User: This nanobody covers a largely helical surface of a bacterial transcriptional regulator, along with a stretch near its N-terminus.

Target: MSITRNFKETINARVQREPEFAKALLDEAASLFLNGEPETARLILRDLVNATTGFEKLASETSLPSKSLHRMLSAKGNPTMNNLTAIFTVLRKQLNVNLEVHTVSSS

Starting binder: QLQLVESGGGLVQAGGSLRLSCTASGSQRFTGWFRQGPGKEREFVAVIGPVAGRQYYVDSVKGRFTISRDNAKNTLYLQMNSLKSEDTAVYYCAAPVLVERNLFYWGKGTRVTVSS

Modelled complex:
Amino acid sequence: MSITRNFKETINARVQREPEFAKALLDEAASLFLNGEPETARLILRDLVNATTGFEKLASETSLPSKSLHRMLSAKGNPTMNNLTAIFTVLRKQLNVNLEVHTVSSS
Amino acid sequence: QLQLVESGGGLVQAGGSLRLSCTASGSQRFTGWFRQGPGKEREFVAVIGPVAGRQYYVDSVKGRFTISRDNAKNTLYLQMNSLKSEDTAVYYCAAPVLVERNLFYWGKGTRVTVSS
């Protein structure tokens, strides 16, 4: 397997060219959070913030320090419910979407 | 290590249909289809969420393509209807690798050729 390289710039460019991809990332983060995988969800949110608003704009919009937001969305982060909600609100508005939740049967 | 294997490509007349499959060797969380036409960059086609199954499409394929998955078979599908010549491309199944951040795992691709 020879695909290891730094794709951070590639993901940013893809989000800028492909708005539906950015919306899908937000959906995946929300779904993972609701289904008990918050570490993965936080890392997706971090990547999405970096590719859209950036942490300085997120800090301004949420009235939270940028360093705190970086920690909240790290692998070891533990944002409060209110802070997580604020982050999702900024991202939803940035991407001009609402999120809907539907239950499906577990197998 | 994730491996993705696409199948189902071929030659088809305009207006026809094909169904692509992608089989994964491991658990997939966020998978989708991308394509690369002759002389073009690889572009997003469709993605489906891992839990609720919400589907996202590039505008040019909305209403014609349907992404789905079968979790029991660990297989992702792309049903392509009303094919047009501009749909001619190599189609890739892809998943982001969150552990290595900003990497996509790609299959080898399956070629779809739409003739007029």

How are mutations judged?

Model: Each round is compared with the parent sequence, the best design so far. All structures and outcomes come from computation, not measurement. Numbering runs sequentially along each chain, not by an antibody scheme, and every mutation is in the binder.

User: Binder F30 rests on target F21, A24, L25 and E28, while N102 touches target K8 and pairs backbones with F7. Would F30N+N102D leave binding unaffected?

Model: No, predicted binding drops, and no reliable pose emerges. Losing the aromatic ring may be responsible, but this round cannot separate the mutations.

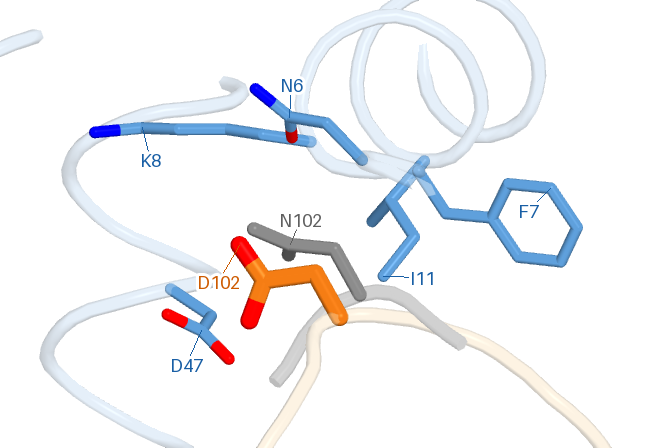
N102D laid onto the earlier pose near target F7 and K8, with the old side chain gray, the new orange and target residues blue. These views use one predicted model apiece and draw its polar contacts as dashes; some don't hold up in repeat predictions, and the text doesn't count them.

User: Binder F104 contacts target F7, I11 and F21. Is F104I expected to increase affinity?

Model: No change is expected. Isoleucine lies against target F7 and T10, so another hydrophobic side chain seems to serve. The parent sequence stays.

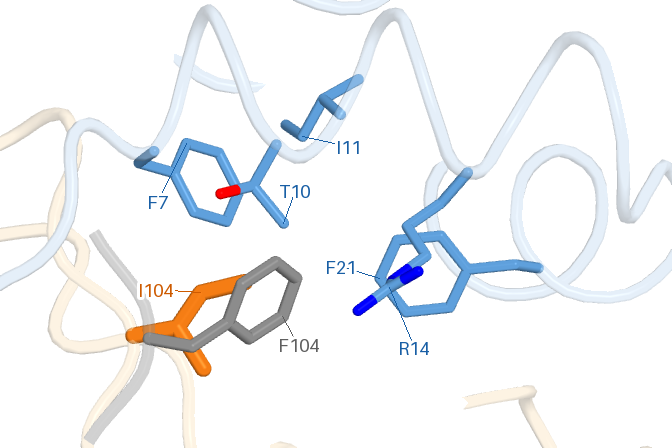
F104I with target F7, T10, I11 and F21.

User: Binder E100 has no steady partner, unlike F30 on its patch around target F21. Is F30W+E100A better or worse than the parent sequence?

Model: Neither; predicted binding is about equal, and the pair is dropped. Tryptophan might preserve aromatic packing, but the pose is too uncertain to tell.

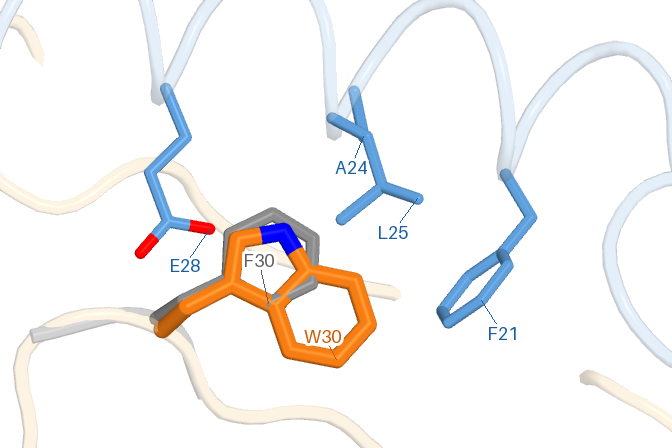
F30W with target F21, A24, L25 and E28.

User: Binder A52 lacks a stable contact, and L103 sits on target T4. Is it true that A52R+L103F leaves binding unaffected?

Model: Yes, essentially, in the prediction. The pose shifts, with R52 grazing target S31 and F103 meeting target I3 and K8. This looks like an even trade, and neither is kept.

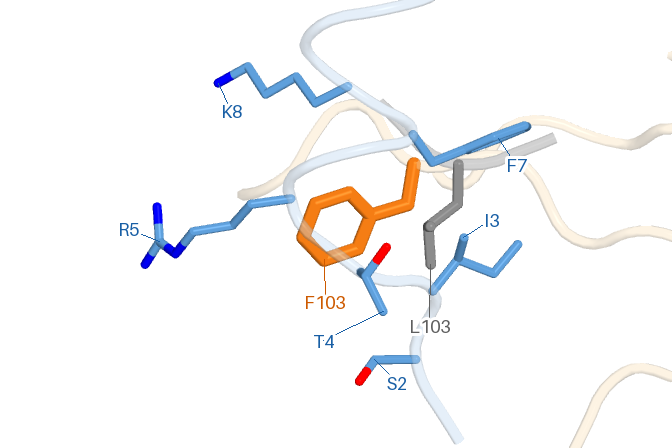
L103F with target I3, T4 and K8.

User: Should E100D+N102H increase affinity, given that E100 is unengaged and N102 contacts target F7 and K8?

Model: No change is expected, so the parent sequence stands. H102 keeps target K8 and hydrogen-bonds to R46 and D47, but loses the backbone bond to F7. Gains and losses may cancel.

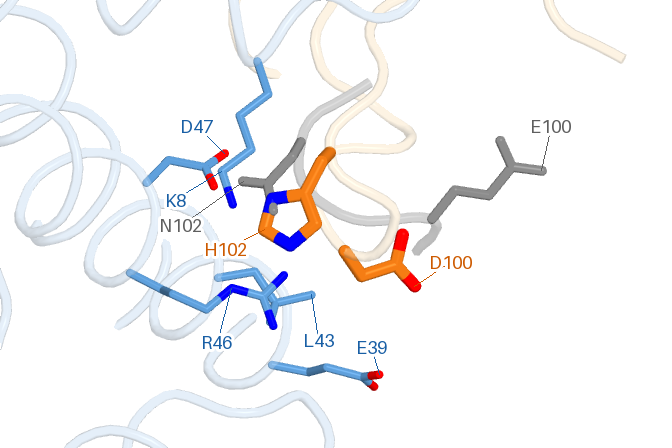
E100D+N102H near target K8, R46 and D47, with the old binder laid onto the new pose.

User: Binder R54 forms a salt bridge with target D27. Binder Y56 hydrogen-bonds to that aspartate and lies against target K23 and A24. Is R54Y+Y56K better or worse?

Model: Worse, by prediction, with no dependable pose. Disturbing both partners of target D27 is a plausible cause.

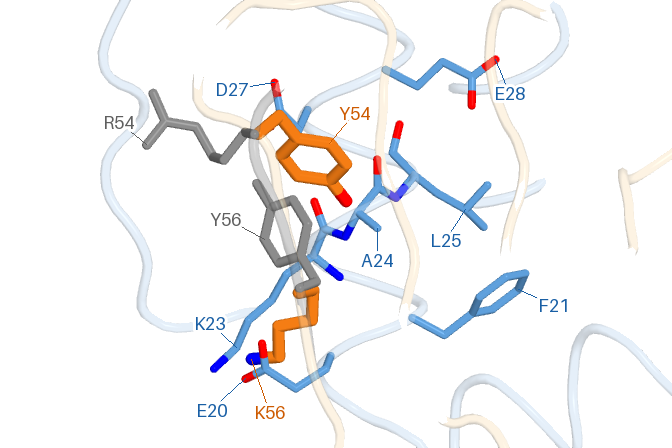
R54Y+Y56K laid onto the earlier pose near target K23, A24 and D27.

User: Would Y56D alone, replacing that ring on target K23, A24 and D27, leave binding unaffected?

Model: No, modelled binding falls. The binder cannot be placed confidently, but aspartate probably sacrifices packing and brings a repelling charge toward target D27.

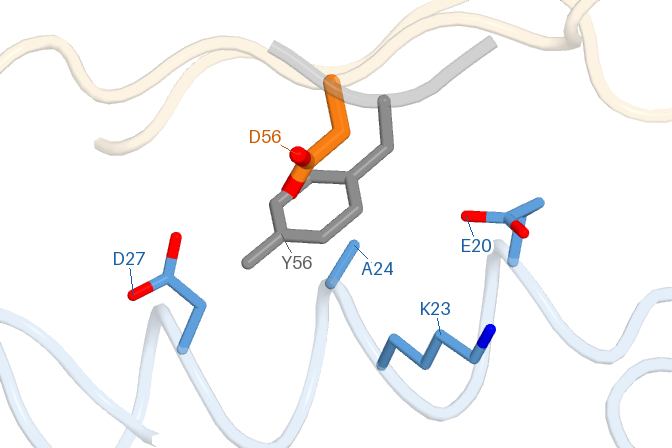
Y56D with target E20, K23, A24 and D27.

User: Is F30K, at the ring covering target F21, A24, L25 and E28, expected to increase affinity?

Model: No, a decrease is expected, and the pose is unresolved. Although lysine could pair with target E28, its charge likely suits the otherwise nonpolar patch poorly.

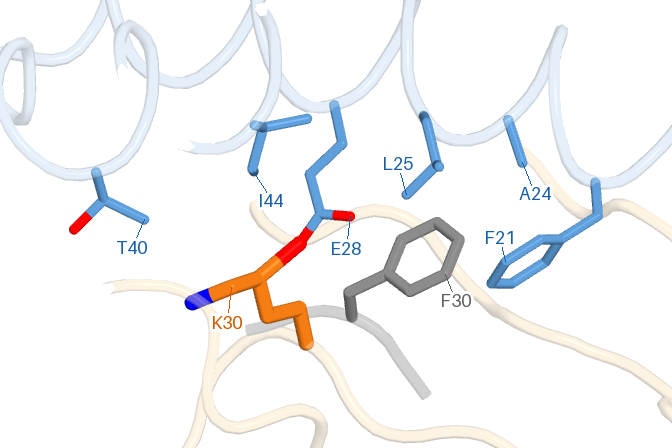
F30K with target F21, A24, L25 and E28.

User: Binder R29 only brushes target E28, L32 and E37, and A52 has no steady partner. Is R29Y+A52V better or worse?

Model: Neither; computed binding is similar, and both are dropped. Y29 rests on target E37, while V52 skims target S31, N35 and V104, perhaps too lightly to matter.

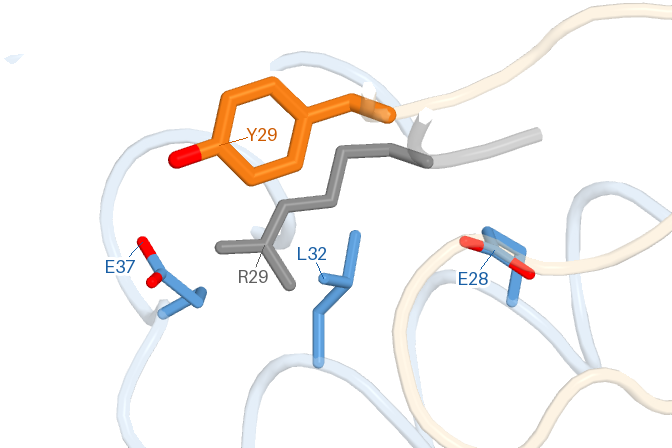
R29Y with target E28, L32 and E37.

User: Binder Y105 leans on target I3, and N102 engages target F7 and K8. Does N102D+Y105H leave binding unaffected?

Model: Yes, predicted binding is essentially unchanged, and the parent sequence stays. In a shifted pose, D102 grazes target N6, F7 and K8, and H105 has no stable contact. This tolerance points to F30N as the likelier problem in the first round.

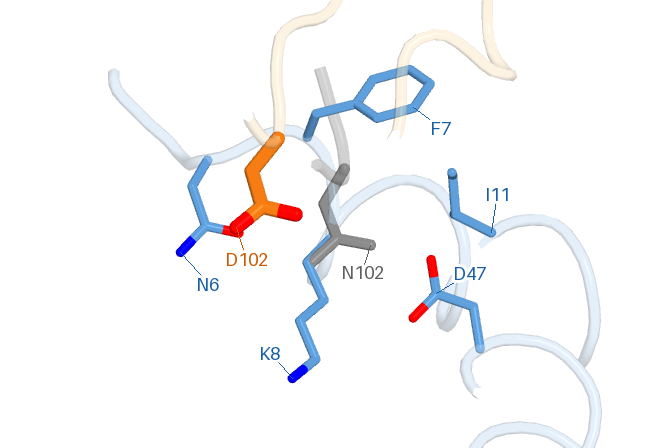
N102D with target N6, F7 and K8.

User: Binder G49 makes no steady contact. Is G49T expected to increase affinity?

Model: Yes, a large increase is expected, and G49T enters the parent sequence. Threonine only brushes target D27 and E28, which does not explain so large a gain. It may stiffen the binder where glycine allows flexibility.

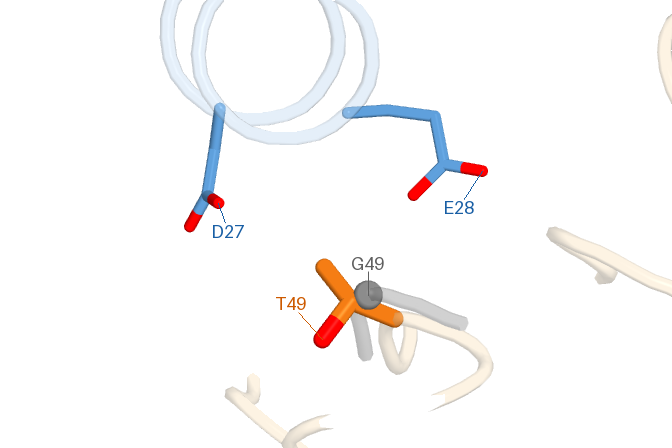
G49T with target D27 and E28.

User: Binder R54 still pairs with target D27, while N102 now skims target K8, I11, N12 and D47. Is R54K+N102R better or worse?

Model: Neither; modelled binding is about equal, so the pair is dropped. K54 barely reaches target D27. R102 forms a salt bridge with target D47 but sits near the positive R46, so the effects may offset each other.

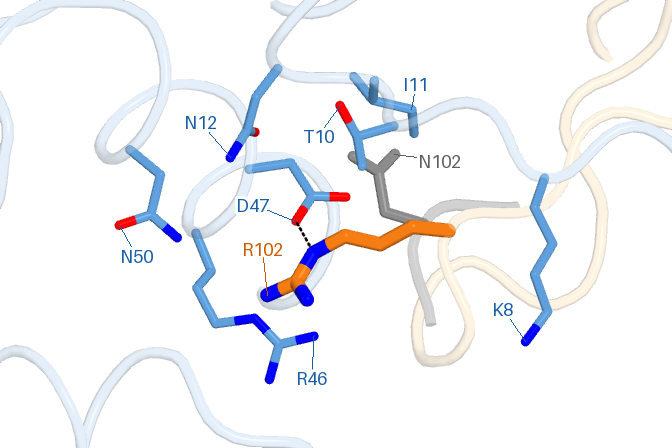
N102R with target R46 and D47.

User: Binder R101 just grazes target R46, and N102 has those same light contacts. Would R101V+N102H leave binding unaffected?

Model: No, predicted binding rises greatly, and both are carried forward. The pose shifts, and V101 settles against target L43, I44 and D47. H102 pairs backbones with target I11 and hydrogen-bonds to D47. Valine plausibly swaps an awkward charge for hydrophobic packing. N102H brings no gain in its earlier pairing with E100D, but neither mutation is tested alone.

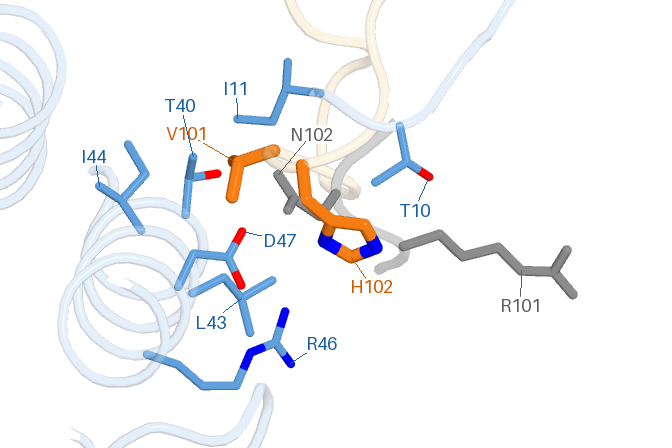
R101V+N102H with target I11, L43, I44 and D47.

User: Binder F30 still covers target F21, A24, L25 and E28. Should F30V increase affinity?

Model: No, a decrease is expected. Valine makes no steady contact, although binder T49 and V51 gain some nearby. Being hydrophobic seems insufficient without the reach of a ring.

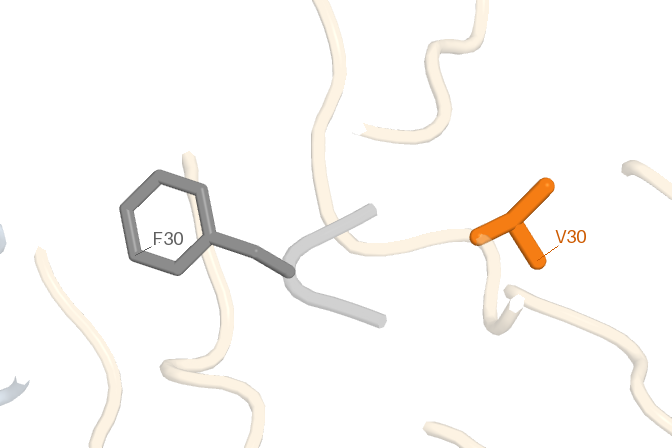
F30V, with the old binder laid onto the new pose.

User: Binder P50 rests on target E28, and V51 lightly touches target S31 and V104. Is P50G+V51I better or worse?

Model: Better, by prediction, and both join the parent sequence. G50 makes a backbone hydrogen bond to target E28, and I51 fits against target S31, L32 and N35. Removing proline frees a backbone NH and isoleucine reaches farther, so either could contribute.

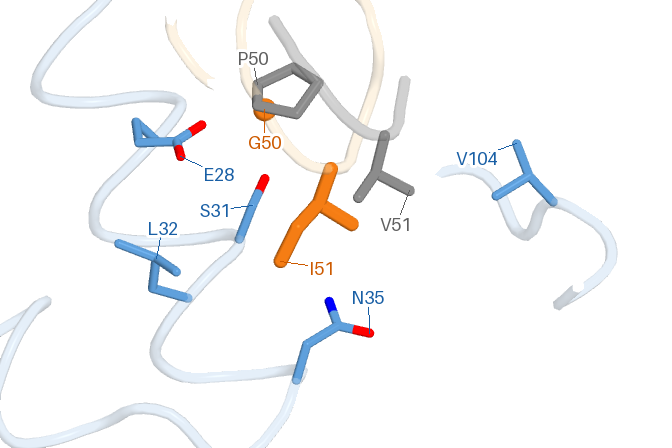
P50G+V51I with target E28, S31, L32 and N35.

User: Is it true that F30D, replacing the ring on target F21, A24, L25 and E28, leaves binding unaffected?

Model: No, computed binding drops. Of those partners, aspartate keeps only target E28, a like charge. Repulsion and lost nonpolar packing probably both hurt.

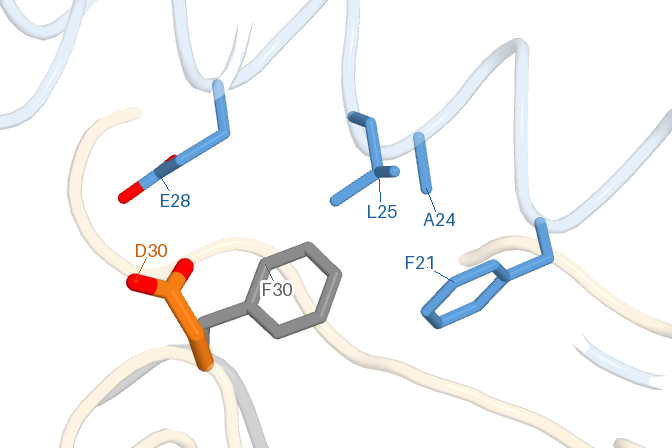
F30D with target F21, A24, L25 and E28.

User: Which design is best overall?

Model: G49T+P50G+V51I+R101V+N102H, which has a confidently modelled interface and is predicted to bind far better than the start.

Final binder: QLQLVESGGGLVQAGGSLRLSCTASGSQRFTGWFRQGPGKEREFVAVITGIAGRQYYVDSVKGRFTISRDNAKNTLYLQMNSLKSEDTAVYYCAAPVLVEVHLFYWGKGTRVTVSS

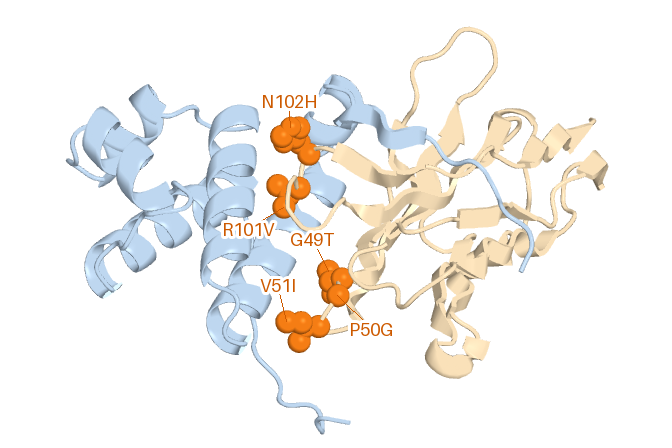
The final complex, with the target pale blue, the binder pale orange and side chains that differ from the start as orange spheres.

User: What does this target want from a binder?

Model: The predictions favor an aromatic ring at binder position 30, over target F21, A24 and L25, with binder R54 and Y56 holding target D27. Nearby they favor threonine at 49, and glycine at 50 together with isoleucine at 51, bonding to target E28 and covering S31, L32 and N35.

They also favor binder V101 with H102. In the final model, valine meets target I44, while binder H102, F104 and W106 pair backbones with target I11, E9 and F7, respectively. Positions 103 to 105 tolerate the substitutions tried, without benefit.

The predictions argue against small or charged side chains at 30, aspartate at 56, and replacing both partners of target D27 at once.